Q: The target is the ATP synthase F1 complex delta/epsilon subunit N-terminal domain-containing protein from Bicosoecida.

Target sequence: MNRVFRRAFSTTGRVLAEAEAAAAEATELRLNLAVPARALISGAEVARVTLPGRAGRFGVEKSSPSMLAELRPGVVNVIHLDGRSEDFFVPGGFAFVHGDNRIDVSTPEGVRVEDLDADRVREMAAISSAKRDSTAAGTKDHAKAVVELEVYKEIGRAVGVNL

Starting minibinder: MDKKKLTEEEVEELAEKIYEIDKELFVEGFNEVAEAKGMPHITKEMVGNKESIELFLYALQNFAGLSPEEVKEFVKEILKRRNQ

A model of the two together, with the target as the first chain:
């Protein structure tokens, strides 16, 4: 029983044809990096994106094959066409590498590494550590604090501070 | 100009409904959209928690171009499949 899906997605056939035409015009890798509320990067032409995949860091360039990758907490590095490097920290997410020179990254949060404040990172890690220590194991609050602390430790690695 | 999008509350509510059911149905439905849109397919292993479901719902809206109503209909159909 998927008539509703087919109805919603059969209109997609026309949209897919339009997307294929647009993709035929794209010659450079285009990056979308989005959080739930907004795009951090929208349609930027880039030379390379390097991502913290669950199986290890990996790079995407134009003409890359289609793939989906789950991301671990870590740095998404963007090399622009002019060679400028830009780093974004993400706590996780997914990278949709399309066969038409598009890469879409969906992440719950994202921040430029240069905008991170090492003292603030230490402070937040201490708060999460205290929360983990003050909540009972097996509770949602404890599990959340453990995950948050793990993310702050990875942010610390990204900005060069010892947590 | 101002295209309506799902609110965070709406996405959390939809993801909770999916999280309480068989994730295989969500994967099948998502991959029908992915095939139609030329997107990569997802696997059941990637749907490990509610946050993953939320990110995939956002992907339907933001990368597959589904309207909020279309995403809601997608979720309704998955829930309906459970009851056949």
């Amino acid at each position: 029983m998927n008539r509703v899906f087919r109805r919603a997605f059969s209109t997609t056939g026309r949209v897919l044809a339009e997307a294929e035409a647009a993709a035929a015009e794209a010659t450079e890798l285009r990056l979308n990096l989005a959080v739930p509320a907004r795009a951090l990067i929208s349609g930027a032409e880039v030379a390379r994106v390097t991502l913290p995949g669950r199986a290890g860091r990996f790079g995407v360039e134009k003409s890359s094959p289609s793939m989906l990758a789950e991301l671990r907490p870590g740095v998404v590095n963007v090399i622009h066409l002019d060679g400028r490097s830009e780093d974004f920290f993400v706590p996780g997410g997914f990278a949709f590498v399309h066969g038409d020179n598009r890469i879409d990254v969906s992440t719950p949060e994202g921040v430029r590494v240069e905008d991170l404040d090492a003292d603030r990172v230490r402070e937040m890690a201490a708060i999460s550590s205290a929360k983990r220590d003050s909540t009972a194991a097996g509770t949602k609050d404890h599990a959340k604090a453990v995950v948050e602390l793990e993310v702050y430790k990875e942010i610390g690695r990204a900005v060069g501070v010892n947590l | 100009m101002d295209k309506k999008k799902l609110t965070e509350e709406e996405v959390e509510e939809l993801a909770e409904k999916i999280y309480e059911i068989d994730k295989e149905l969500f994967v099948e439905g998502f991959n029908e959209v992915a095939e139609a849109k030329g997107m990569p397919h997802i696997t059941k292993e990637m749907v490990g928690n509610k946050e993953s479901i939320e990110l995939f719902l956002y992907a339907l809206q933001n990368f597959a171009g589904l309207s909020p109503e279309e995403v809601k209909e997608f979720v309704k159909e998955i829930l309906k499949r459970r009851n056949q």

A: All structures and binding outcomes here are computed predictions, not measurements.

Q: What do the binder swaps E51A and F63A do to binding?

A: Nothing notable; predicted binding holds steady, and the start remains the working design. Binder E51 only grazes target P108, and alanine loses that touch. Binder F63 lies across target A34, F96 and D104 through S106, while alanine reaches only D104. The ring seems dispensable in this variant despite its broad contact.

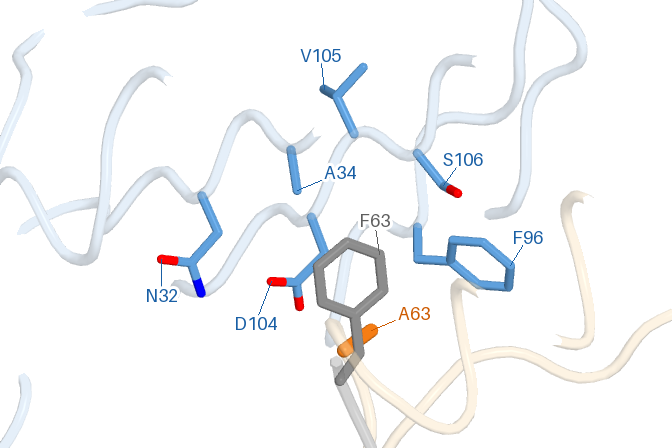
F63A, with the old side chain gray, the new one orange, and target N32, A34, F96 and D104 through S106 blue. In every panel, a dashed line is a polar contact in that particular model; the text follows the consensus of the predictions, so the two can differ.

Q: What do E51A and Y58F do to the strength of the complex?

A: They strengthen it in the prediction, so both carry forward. Binder position 58, in helix 3, rests on target P36 with or without its hydroxyl, and position 51 again loses target P108. Binder V33 and A36 gain target F5 and F9, respectively, while binder L55 leaves target G93. A less polar ring may suit proline, but neither swap is tested alone.

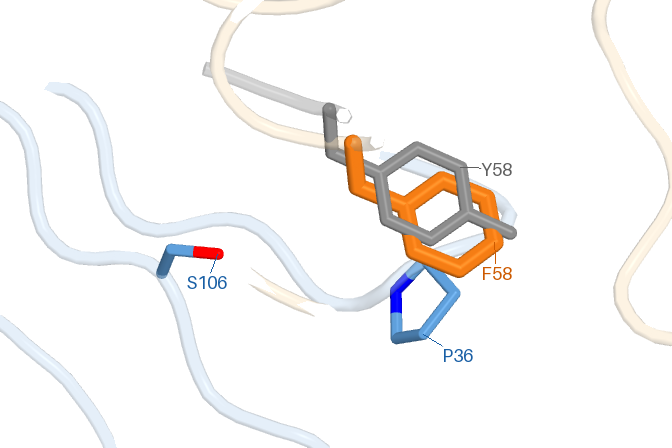
Y58F beside target P36 and S106.

Q: So if I introduce V33A and F63D, does binding go down?

A: Yes, predicted binding drops sharply, with no reliable placement of the binder. The swaps trim a valine that touches target F5 and put an acid near target D104. Since alanine is tolerated at binder position 63, charge repulsion is plausible, though V33A may contribute.

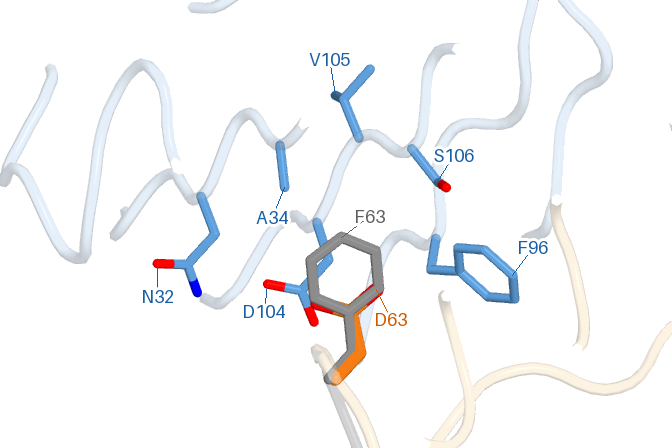
F63D, overlaid on the earlier pose, near target A34, F96, D104 and S106.

Q: Would A34L and L66F be a gain or a loss for binding?

A: A predicted gain, and both join the working design. Binder A34, in helix 2, has no stable contact, whereas leucine reaches target L68 and F96, probably filling hydrophobic space. Binder position 66 makes no lasting contact either way, but an indirect contribution remains possible.

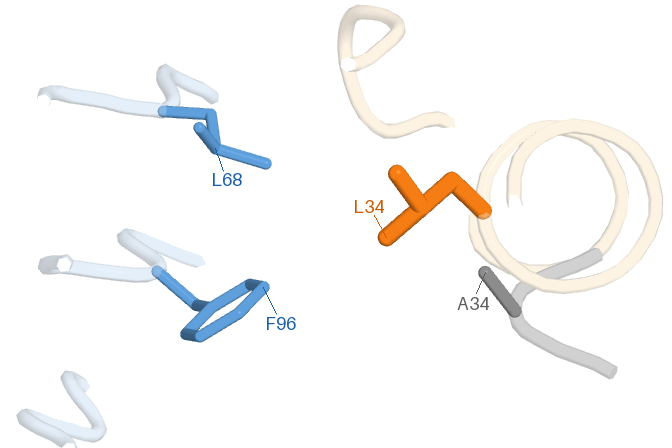
A34L beside target L68 and F96.

Q: What does L34M do to binding?

A: It weakens predicted binding, so leucine stays. Methionine loses target L68 and only brushes F96. The binder shifts, and its F30 also leaves target F96. Leucine's branched shape seems to fit better than a flexible chain.

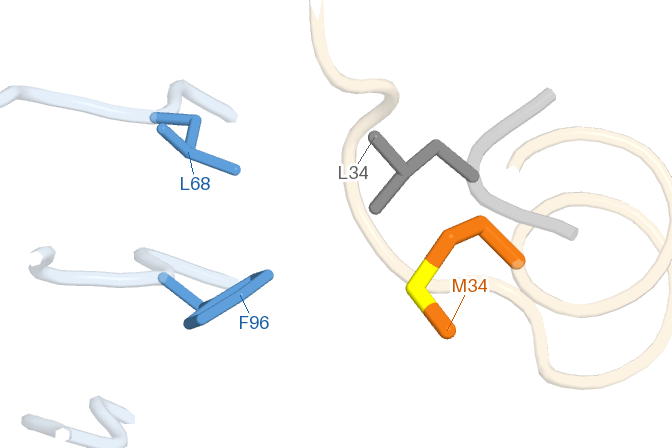
L34M beside target L68 and F96.

Q: What does M39Y do to the strength of the complex?

A: It greatly weakens the modelled complex. In a binder loop, M39 touches target F96, V97 and H98; tyrosine keeps only H98. Binder F30 loses target F96, and binder L55 loses its backbone hydrogen bond to target S106, suggesting that the bulky ring unsettles the wider interface.

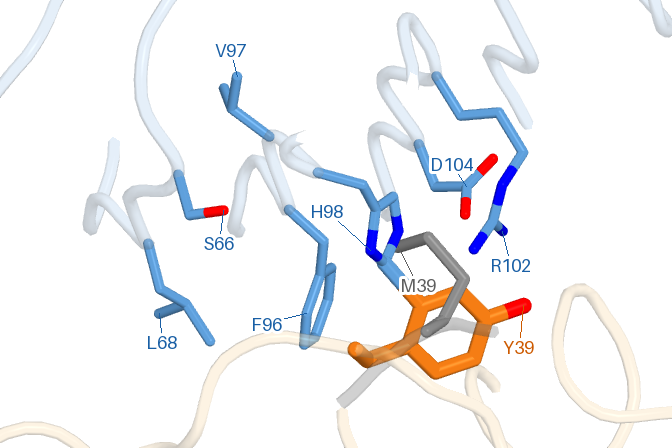
M39Y near target L68, F96, V97 and H98.

Q: If I introduce G29A and L55A, does binding go down?

A: Yes, steeply in the prediction, which finds no dependable pose. Binder G29 has no regular target partner, but L55, in helix 3, nestles against target F94, T107 and P108. Shortening it probably leaves a cavity, although the swaps' effects cannot be separated.

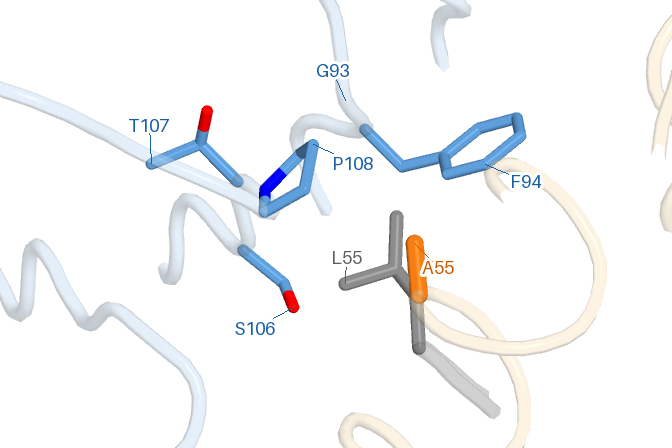
L55A among target G93, F94, S106, T107 and P108.

Q: Would A64P be a gain or a loss?

A: A large predicted loss, leaving the variant's placement uncertain. Binder A64 makes no stable target contact, so lost packing is an unlikely cause. Proline may distort the loop after helix 3 by restricting its backbone.

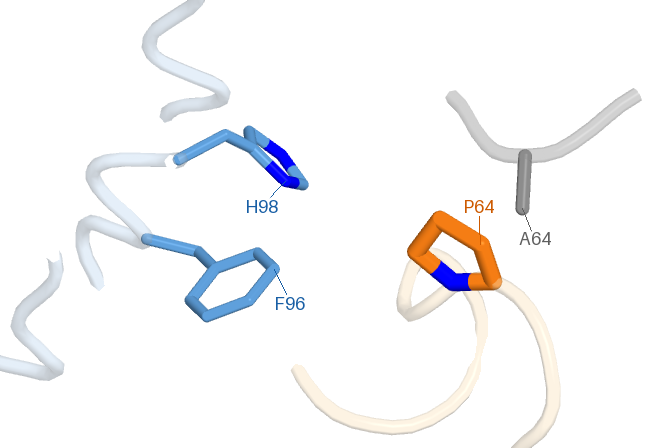
A64P near target F96 and H98.

Q: What do S52L and A64V do to binding?

A: They weaken predicted binding severely, and no convincing pose emerges. Binder S52 sits against target F94, where leucine may be too large. Valine's branching could also strain the binder loop at position 64, so either swap may be responsible.

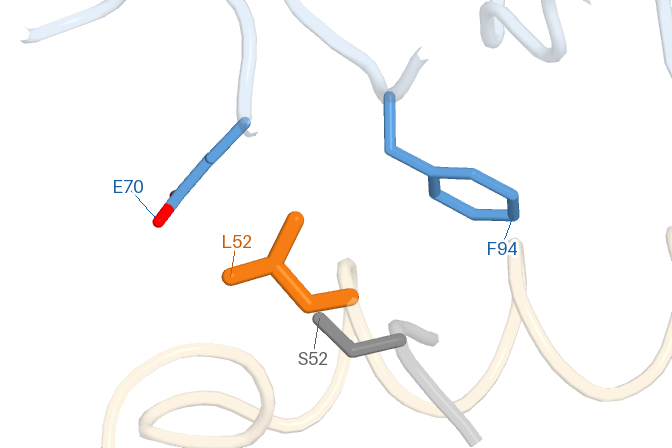
S52L beside target E70 and F94.

Q: What do E8M and P40E do to the strength of the complex?

A: They are predicted to weaken it. Binder position 8 touches target P36 either way. Binder P40 rests on target S66 and M67, whereas glutamate merely skims L68, and binder L34 loses target L68. Proline's rigidity may help seat this loop, though P40E is not isolated.

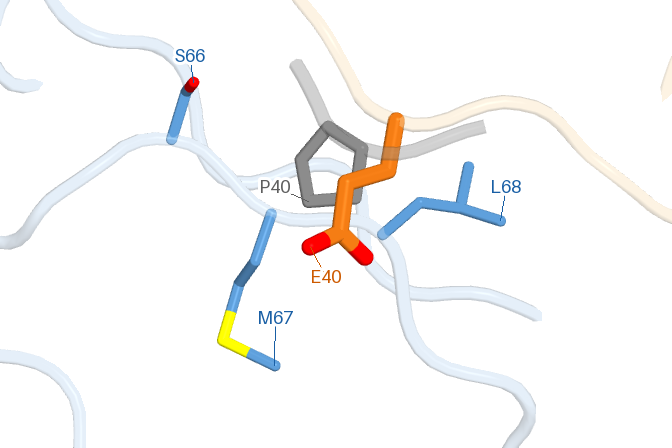
P40E beside target S66, M67 and L68.

Q: So with P40M and E70L, does binding go down?

A: Yes, predicted binding falls a long way. Methionine keeps target M67 but loses S66, while the leucine in helix 4 newly reaches target R14 and V15. Binder F30, L34 and M39 lose target F96, L68 and V97, respectively. New outlying contacts apparently cannot replace central packing.

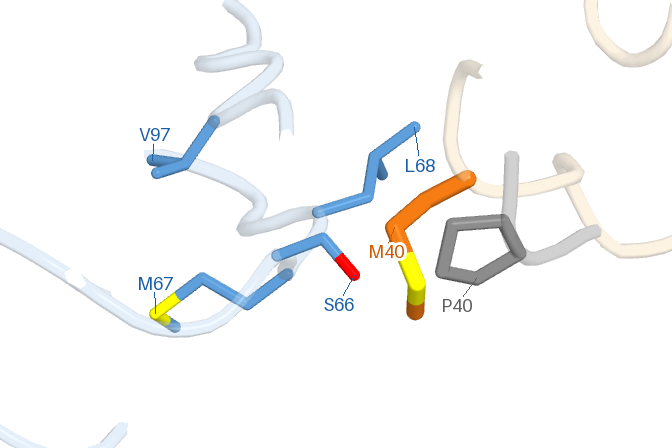
P40M near target S66, M67, L68 and V97.

Q: Would L34K and E73F be a gain or a loss?

A: A predicted loss. Lysine gives up leucine's hold on target L68 and F96, although the phenylalanine gains target A8. A charged side chain probably suits that hydrophobic patch poorly, but the result belongs to the pair.

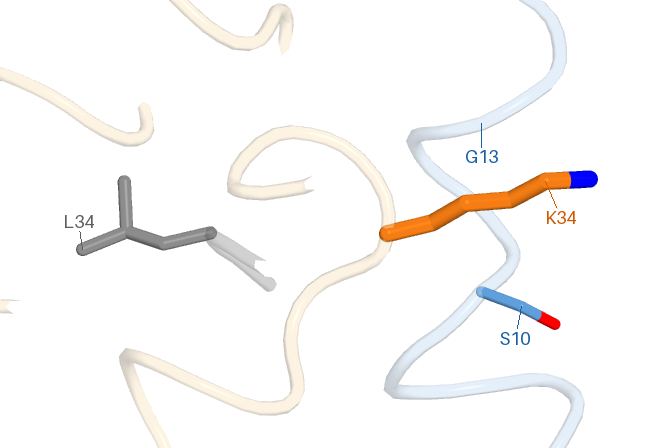
L34K, with the old binder overlaid on the new pose, near target S10 and G13.

Q: What do M39V and F63R do to binding?

A: They weaken predicted binding drastically, and the variant has no well-defined pose. Valine may be too short to span target F96, V97 and H98 as methionine does. Arginine brings a long, charged chain to where the ring covers target N32, A34 and D104 through S106, and may not fit. Either swap could account for the loss.

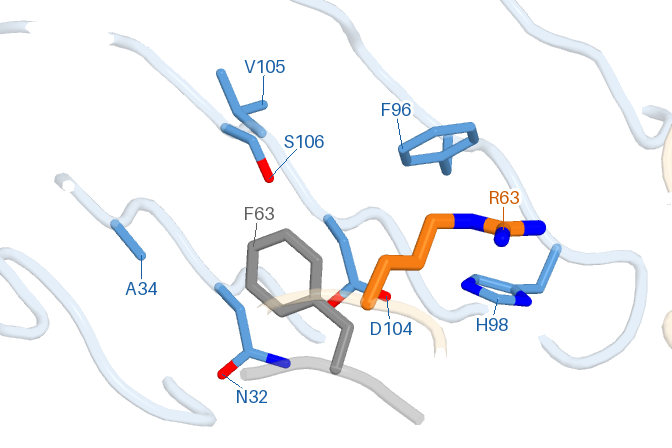
F63R near target N32, A34, F96, H98 and D104 through S106.

Q: What do K5E and K37F do to the strength of the complex?

A: They greatly weaken the modelled complex, leaving no trustworthy pose. Binder K5 has no lasting partner on the target, and binder K37 lies near the like-charged target R102. Removing that repulsion might be expected to help, so the contacts do not explain this result.

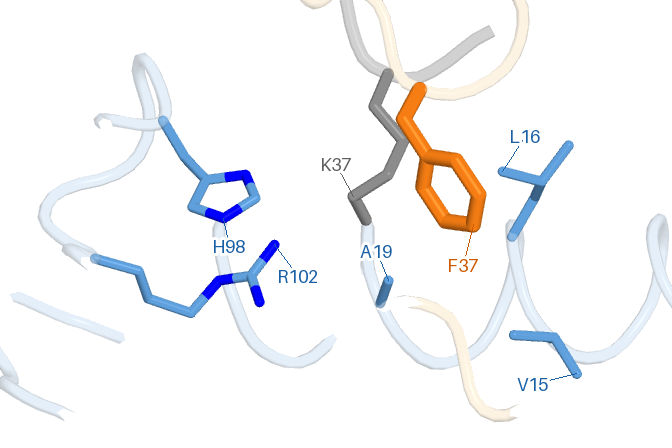
K37F near target V15, L16, A19, H98 and R102.

Q: So if I introduce L55I, does binding go down?

A: Yes, predicted binding drops sharply. Isoleucine still meets target F94 and P108 and lies against S106, but it loses T107 and the backbone hydrogen bond to S106. Binder S52 also leaves target F94. Branching nearer the backbone probably changes how helix 3 sits, even with a side chain of the same size.

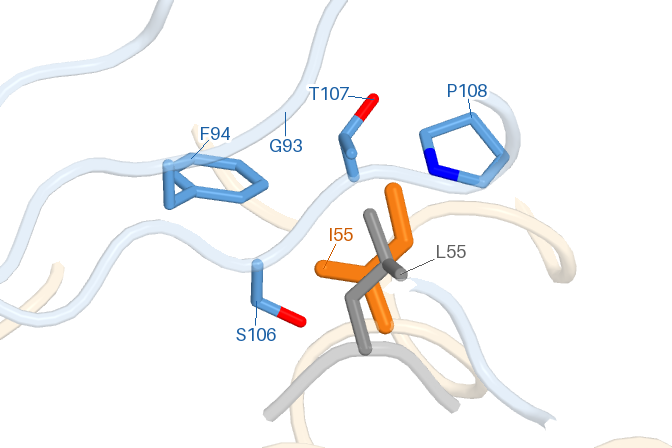
L55I among target G93, F94, S106, T107 and P108.

Q: Would S52F be a gain or a loss for binding to the target?

A: A large predicted loss. The ring touches target F94, as serine does, but binder F30 loses target F96, and binder L34 and I42 lose target L68. Extra bulk here seems to wedge the surfaces apart, which also fits the variant containing S52L.

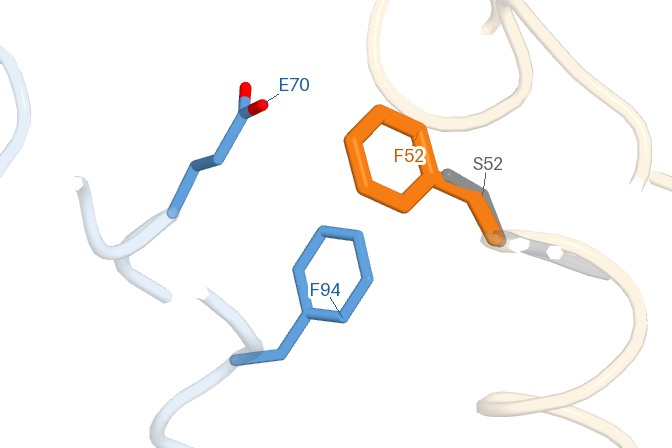
S52F beside target E70 and F94.

Q: What does A64F do to binding?

A: It strengthens predicted binding and enters the working design. Where alanine has no regular partner, phenylalanine reaches target F96 and H98, and neighboring binder F63 regains target F96. The ring probably fills open space without constraining the loop as proline or valine might.

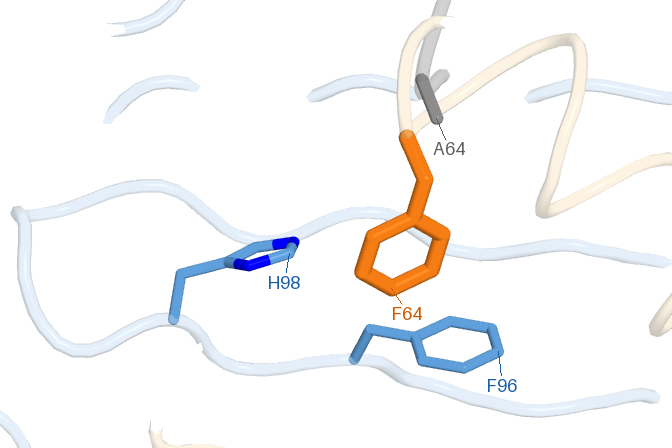
A64F beside target F96 and H98.

Q: What do M39L and N62D do to the strength of the complex?

A: They strengthen the modelled complex, and both are kept. Leucine retains target H98 but gives up F96 and V97. Binder position 62, in helix 3, still grazes target A34 and V35 but no longer P36. These contacts do not explain the gain, and neither swap can be credited alone.

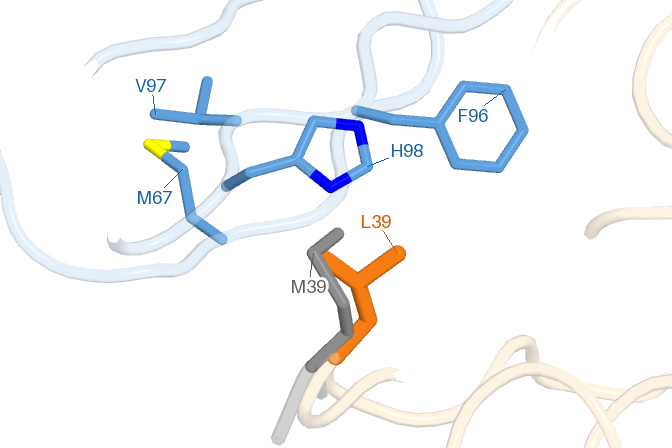
M39L near target M67, F96, V97 and H98.

Q: Which design is best overall?

A: That last variant, which is predicted to bind far better than the start. It carries A34L, M39L, E51A, Y58F, N62D, A64F and L66F.

Final sequence: MDKKKLTEEEVEELAEKIYEIDKELFVEGFNEVLEAKGLPHITKEMVGNKASIELFLFALQDFFGFSPEEVKEFVKEILKRRNQ

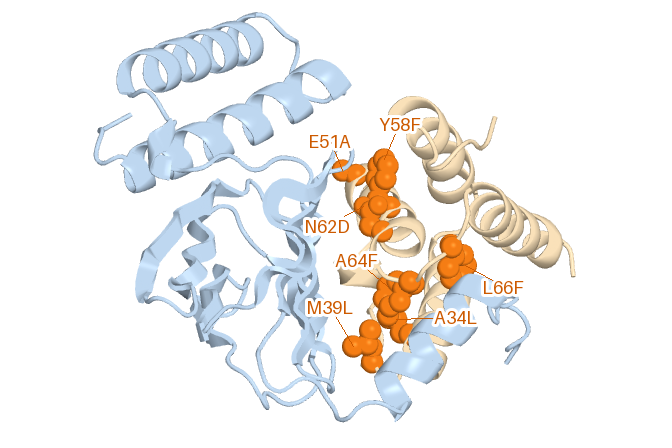
The final complex, with the target pale blue, the binder pale orange, and side chains that differ from the start as orange spheres.

Q: What does this target want from a binder?

A: The predictions favor closely fitted hydrophobic side chains over the target strands bearing L68, F94 and F96. Binder F30, L34, F56, A59, F63 and F64 surround target F96, while binder I42 and M46 help cover target L68. At the edge, binder E32 hydrogen-bonds to the target's N-terminal backbone, and helix 4 lies against target F5.

Single swaps give the clearest preferences on the binder: leucine at 34, leucine at 55 with its backbone hydrogen bond, a small residue such as serine at 52, and phenylalanine at 64. Paired swaps lend more tentative support to leucine at 39, proline at 40 and phenylalanine at 58.

The predictions disfavor methionine at 34, tyrosine at 39, bulk at 52, isoleucine at 55 and proline at 64, and probably charges at 34, 40 and 63. Shape appears to matter alongside hydrophobicity, and new peripheral contacts do not seem to repay the loss of central packing.